Q: The target is a DUF2188 domain-containing protein from Pseudomonadaceae.

Target sequence: MAELTVRVRCASGGLYVATIPGTKHRATSTQDSRAAARAVARKLYEGAESITATLFSHDGTDVELWHCQVEVE

Starting nanobody, numbered sequentially: EVQLVESGGGLVKPGGSLRLSCAASGFTDSDTLNFWFRQAPGKEREFVSAIENPDDIHYADSVKGRFTISRDNAKNSLYLQMNSLRAEDTAVYYCVTLENTEYYEEFYWGQGTLVTVSS

In silico complex, binder last:
């Protein structure tokens, strides 16, 4: 079980951009913030069996903080 | 100093084409995510297209099949080929770059270039 925090920004028009603080990893999704958070977590943990992403907080801007729990083989 | 300069905007008739360019300078890492955004008068800024690499390209539904994003890394330039233009494509178009490193995450915006689609 691995855990990480992911930052997600949502731009008007439906693009969600996820990054992992302290790394160069990023991912995008046109679906929603959860999909973007899951996508960037999978880039860090490529062998993930499952990824659970939960909205954790806002920092008072357009940035969301997501908590990801990752199960790997 | 990071700079993004858009060009290629202008007046075009419906059904016409334009090619937007964005010249980038001042980045220390070529591994960036590049965007086009647009803002029509009285509306919120909206996503148009994004490119990370040639195999990772996204478009807003409203422009799919009509617009093509591309990037020339040797020239540090981003392009948007706009075909089959419609009146609703009238907007200021912005070149945007995300640079994220182990140390910082920054979004850089150009000043914009106006595209007017009108009879």
């Amino acid at each position: 079980m691995a855990e990480l925090t992911v930052r997600v920004r949502c731009a008007s028009g439906g693009l969600y951009v996820a990054t992992i603080p302290g790394t160069k990893h990023r991912a995008t999704s046109t679906q929603d913030s959860r999909a973007a958070a899951r996508a960037v977590a999978r880039k860090l943990y490529e062998g993930a069996e499952s990824i659970t992403a939960t909205l954790f907080s806002h920092d008072g801007t357009d940035v969301e903080l997501w908590h990801c729990q990752v199960e790997v083989e | 100093e990071v700079q993004l300069v858009e060009s290629g905007g202008g007046l075009v008739k419906p059904g016409g084409s334009l090619r937007l360019s964005c010249a980038a300078s001042g980045f220390t890492d070529s591994d960036t995510l590049n965007f086009w955004f647009r803002q029509a008068p009285g509306k919120e800024r909206e996503f148009v297209s994004a490119i990370e690499n040639p195999d990772d390209i996204h478009y807003a539904d409203s422009v799919k099949g009509r617009f093509t994003i591309s990037r020339d890394n040797a020239k540090n330039s981003l392009y948007l080929q706009m075909n089959s233009l419609r009146a609703e494509d009238t907007a200021v178009y912005y070149c945007v770059t995300l640079e994220n490193t182990e140390y910082y995450e920054e979004f850089y915006w150009g000043q914009g270039t106006l595209v007017t689609v009108s009879s």

A: All structures and binding effects here are computed predictions, not experimental measurements.

Q: The binder's T32 makes a backbone hydrogen bond to target R26, while its N100 rests against target T19 and R26 and hydrogen-bonds to R26 and the K24 backbone. What does T32Y/N100Y do?

A: Predicted binding is far weaker, with no reliable pose, so the starting design remains the current lead. Tyrosine may be too bulky near R26, but neither replacement can be blamed individually.

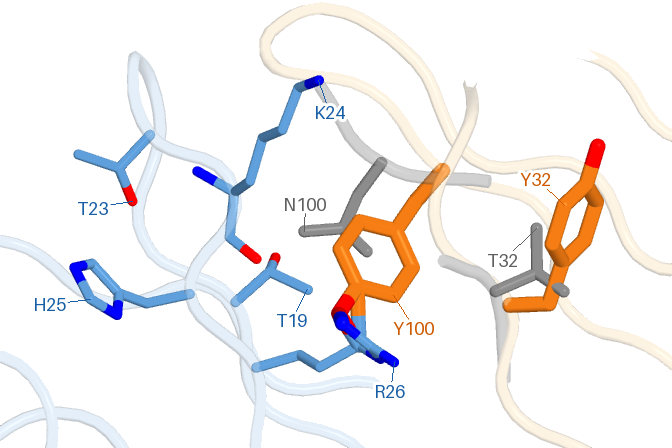
T32Y/N100Y near target T19, K24 and R26, with old side chains gray, new ones orange and target residues blue. The close-ups each come from a single predicted structure, whose polar contacts are dashed; the text counts only contacts that most of the models share.

Q: In CDR3, E102 lies against the target's loop at G22, T23 and K24. How does E102V fare?

A: It is predicted to be neutral and is not kept. Valine still touches G22 and T23, suggesting that the charge and the K24 contact add little.

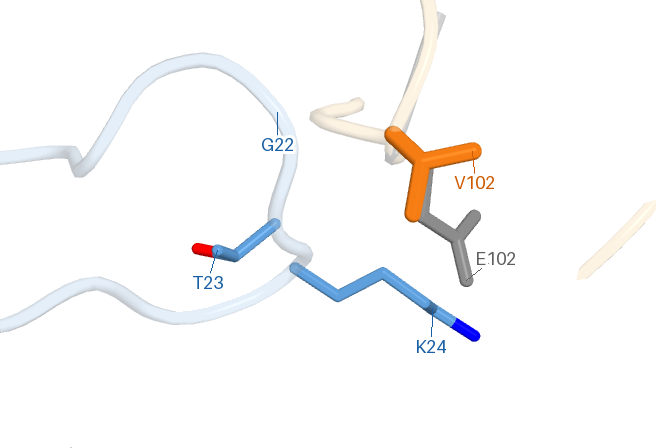
E102V beside target G22, T23 and K24.

Q: F107, also in CDR3, leans on target R9. What about F107Y?

A: The modelled interaction gets stronger, and this variant becomes the current lead. Tyrosine keeps the R9 contact, although binder E105 loses its salt bridge to R9. A more polar ring may suit arginine, but the contacts do not clearly explain the gain.

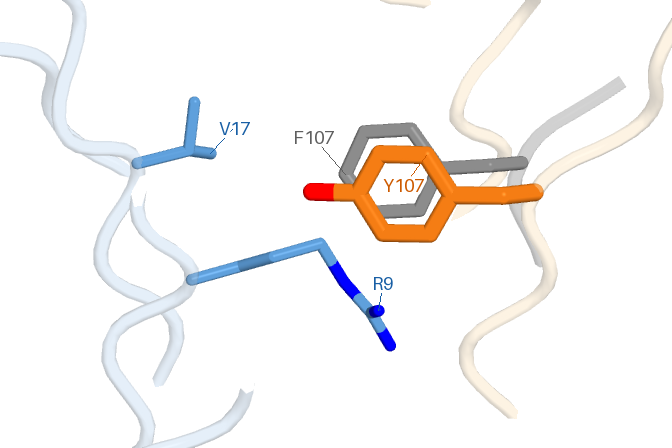
F107Y with target R9 and V17.

Q: Suppose N100E puts an acid where the binder's asparagine hydrogen-bonds to target K24 and R26?

A: That is far inferior by the score, gives no dependable pose and is dropped. Despite the nearby positive charges, the site probably needs a short hydrogen-bond donor, which glutamate is not.

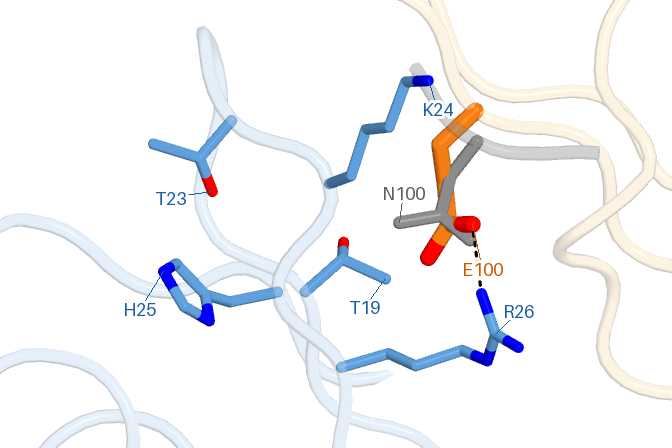
N100E among target T19, K24, H25 and R26.

Q: With Y107 in place, what does E102V do to the contact with target G22, T23 and K24?

A: Predicted binding is again about unchanged, and E102 stays. Valine covers only G22 and T23, as before.

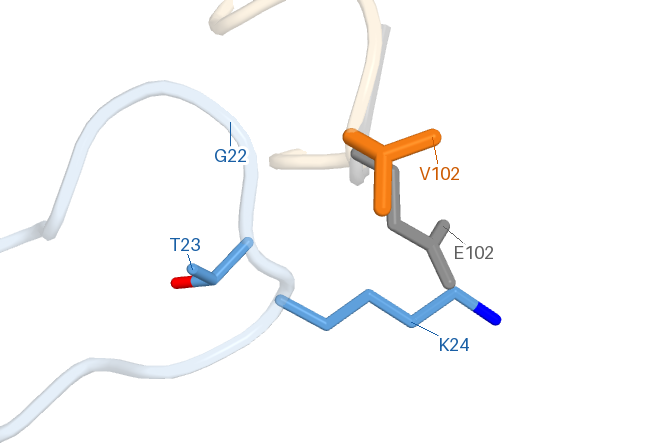
E102V at the target's G22, T23 and K24 loop.

Q: F35 in CDR1 sits against target L15 and V17. E105 in CDR3 pairs with target R7 and hydrogen-bonds to T19. What follows from F35L/E105L?

A: The modelled interaction gets much weaker, no trustworthy pose emerges, and the current lead stands. Shrinking a hydrophobic contact while removing polar bonds may be too costly.

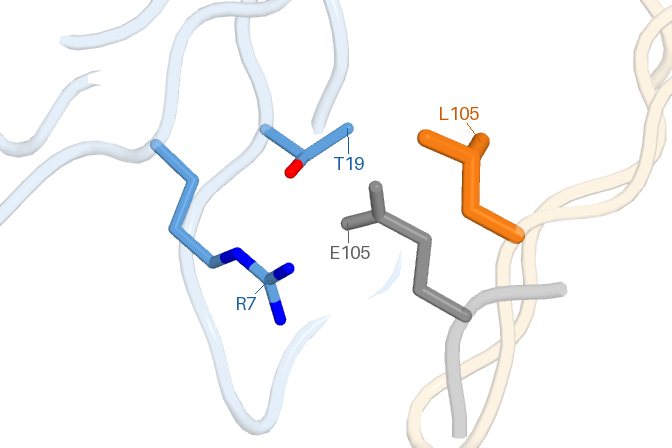
E105L near target R7 and T19.

Q: D29 in CDR1 forms a salt bridge with target K24, while N53 in CDR2 has no lasting contact. And D29L/N53S?

A: The pair is predicted to be neutral and is not adopted. Neither new residue steadily touches the target, and binder D31 also loses its salt bridge to target R26. Both bridges seem dispensable in this variant.

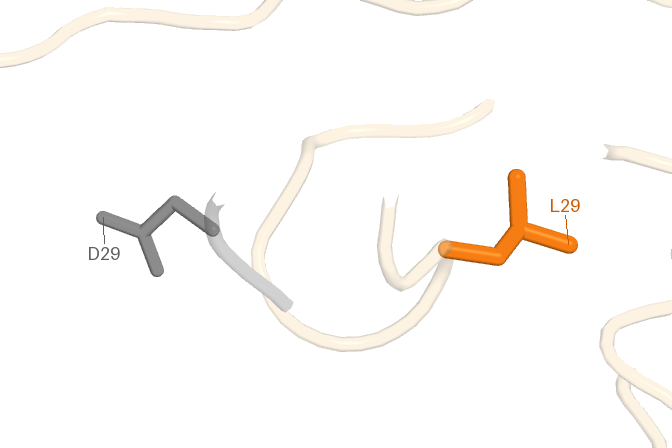
D29L, with the old binder overlaid on the new pose and no target residue close enough to draw.

Q: What if D31Y directly replaces that CDR1 aspartate paired with target R26?

A: Predicted binding is weaker, so D31 stays. Tyrosine makes only a backbone hydrogen bond to R26. Losing the charge may hurt, but the previous variant tolerates losing this bridge, so ring bulk may matter too.

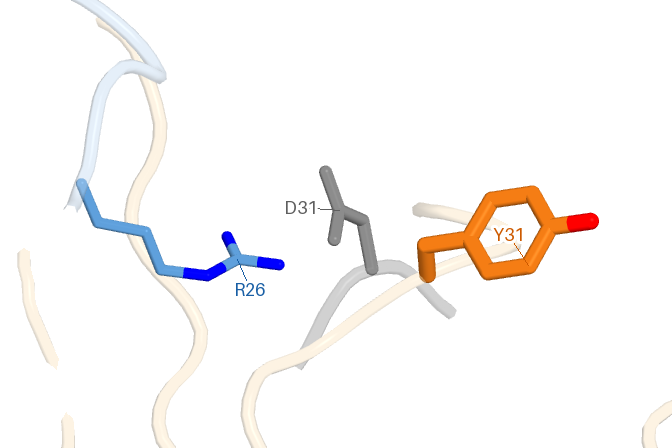
D31Y next to target R26.

Q: E102N/Y107E changes the binder residues touching the target's G22 to K24 loop and R9. What happens?

A: It is predicted to be strongly deleterious and is discarded, with no credible pose. Since position 102 tolerates valine, losing the ring against R9 is the likelier cause, though it is not isolated.

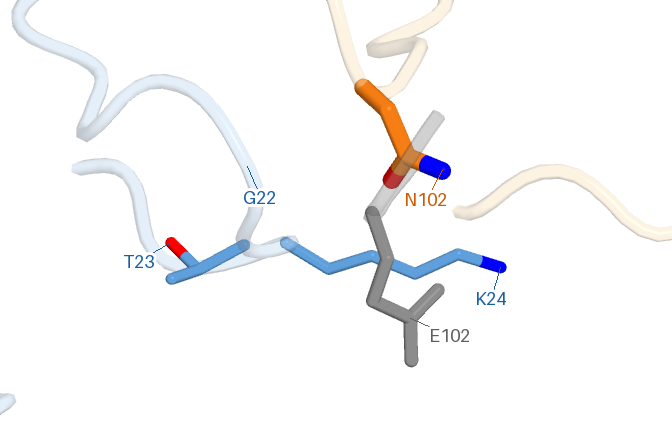
E102N alongside target G22, T23 and K24.

Q: How about N53S alone, where the binder has no steady contact?

A: It is about level by the score, so the current lead is unchanged. Serine finds no lasting partner either, which probably explains the result.

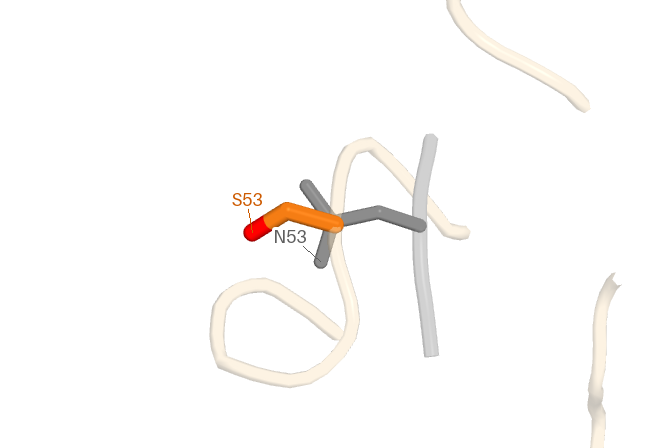
N53S, with no target residue near enough to show.

Q: In CDR2, D56 just grazes target T28, while H58 hydrogen-bonds to T28 and touches L15. What does D56E/H58D bring?

A: Predicted binding is stronger, and both replacements are carried forward. E56 forms a salt bridge with target K43, plausibly through its longer reach. D58 retains the L15 and T28 contacts and adds target T30. Either or both could supply the gain.

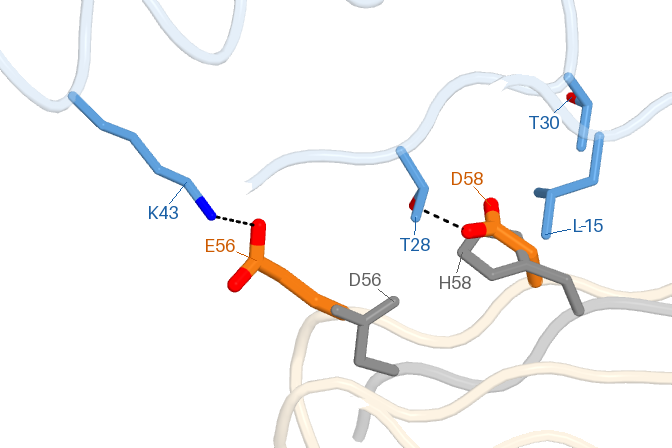
D56E/H58D with target L15, T28, T30 and K43.

Q: E52 in CDR2 lies against target R26 in a salt bridge, and binder N53 has no steady partner. How does E52D/N53S compare?

A: It is superior by the score and becomes the current lead. D52 keeps the same contacts, and S53 gains none. The earlier neutrality of N53S points to E52D. Perhaps a shorter acid fits R26 better, though the contacts show no difference.

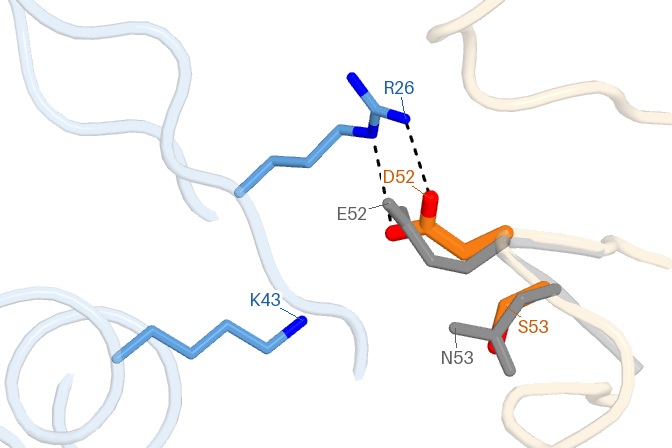
E52D/N53S near target R26 and K43.

Q: Binder E56 now pairs with target K43, and binder D58 meets L15, T28 and T30. What does reverting them with E56D/D58H do?

A: The modelled interaction gets weaker, so E56 and D58 remain. H58 makes the same contacts as D58, but D56 only brushes T28 and K43. This suggests that reaching K43 matters, although the charge at 58 changes too.

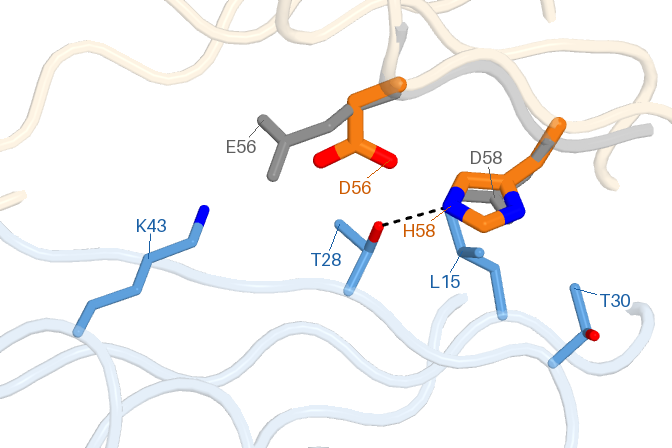
E56D/D58H facing target L15, T28, T30 and K43.

Q: L98 in CDR3 skims target V17, T19 and R26, while binder N100 hydrogen-bonds to R26 and the K24 and H25 backbone. What about L98I/N100F?

A: Predicted binding is much weaker, and neither is kept. I98 contacts V17, and F100 lies on V17, T19 and R26 without asparagine's hydrogen bonds. Binder D31, L33 and F35 also lose contacts, while framework F37 and F47 gain some. Hydrophobic contact apparently cannot substitute for the polar network.

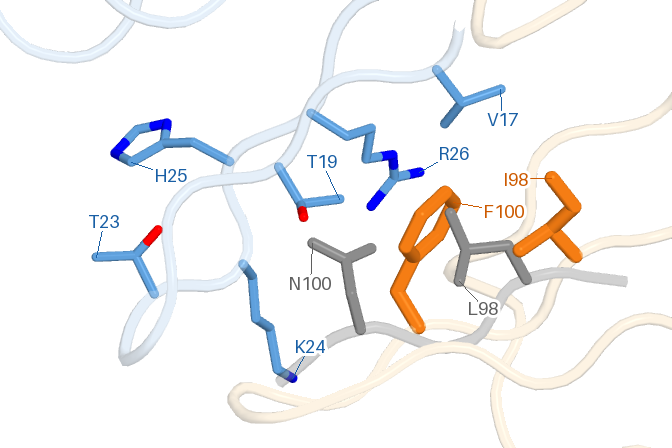
L98I/N100F amid target V17, T19, K24, H25 and R26.

Q: The binder's D31 and E105 form salt bridges with target R26 and R7, respectively. What comes of D31R/E105R?

A: The variant is far inferior by the score and is set aside. It has no convincing pose, plausibly because the new arginines repel the target's own.

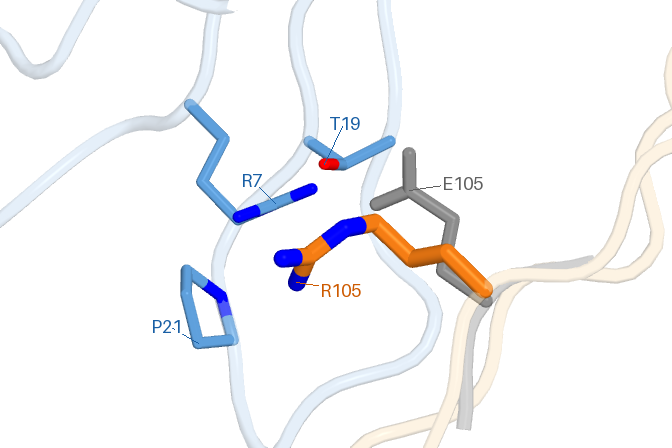
E105R overlaid on the earlier design's pose, near target R7, T19 and P21.

Q: L33 in CDR1 rests on target R26 and T28, and binder D58 contacts L15, T28 and T30. How does L33M/D58H turn out?

A: It is predicted to be deleterious, and the current lead holds. M33 keeps leucine's contacts, but H58 loses T30, and binder E56 loses its bridge to target K43. Disturbing CDR2 may be the cost, though methionine could contribute.

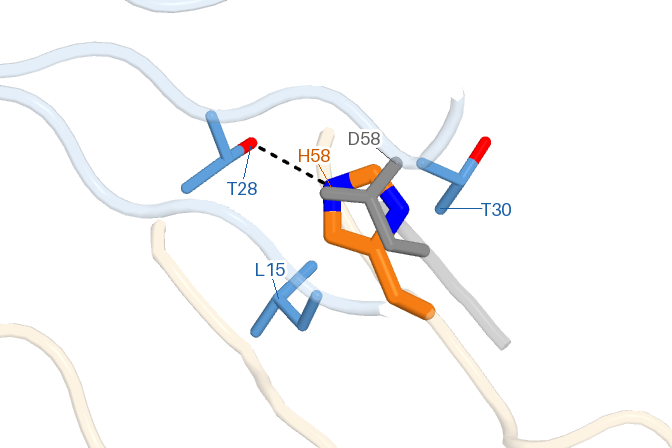
D58H beside target L15, T28 and T30.

Q: And E105L alone, replacing the glutamate bonded to target R7 and T19?

A: The modelled interaction gets weaker, so E105 is retained. Leucine touches T19 without the salt bridge or hydrogen bond. Binder E102 gains target T23, but binder N100 loses its packing against T19 and R26 and its bond to H25. The glutamate may therefore also help seat CDR3.

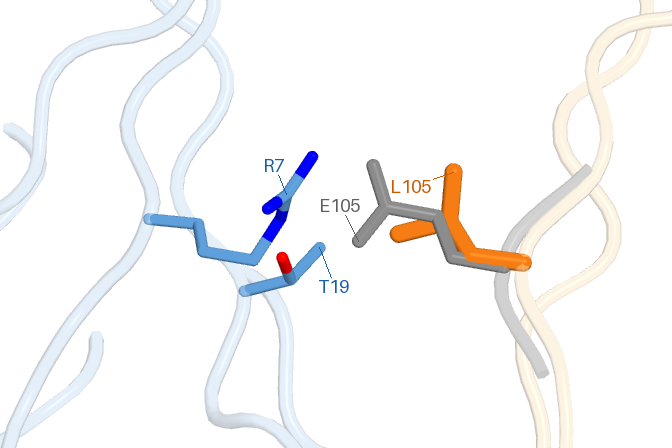
E105L with target R7 and T19.

Q: Which design is best overall?

A: The one carrying E52D/N53S/D56E/H58D/F107Y. Its predicted binding is far stronger than the starting design's, with moderate confidence in the interface.

Its sequence is: EVQLVESGGGLVKPGGSLRLSCAASGFTDSDTLNFWFRQAPGKEREFVSAIDSPDEIDYADSVKGRFTISRDNAKNSLYLQMNSLRAEDTAVYYCVTLENTEYYEEYYWGQGTLVTVSS

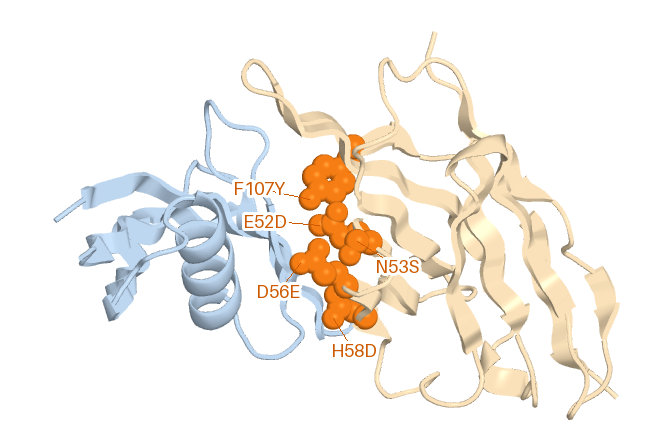
The final complex, with the target pale blue, the binder pale orange and side chains that differ from the start as orange spheres.

Q: What does this target want from a binder?

A: The predictions favor acids facing its basic residues: binder D31 and D52 at target R26, E56 at K43, and E105 at R7. They also favor a small hydrogen-bonding amide at binder position 100, tyrosine at 107 against target R9 and, together with E56, aspartate at 58 against T28 and T30.

Hydrophobic contact comes from binder L33 on target R26 and T28, F35 on L15 and V17, and framework F37 and F47 around A11 to L15, though none is varied alone. Binder positions 29, 53 and 102 appear more tolerant.

The predictions argue against reversing the charges at 31 and 105, putting tyrosine at 31 or leucine at 105, and exchanging N100 for glutamate. Aromatic rings at 100 also look unfavorable, though they appear only alongside other replacements.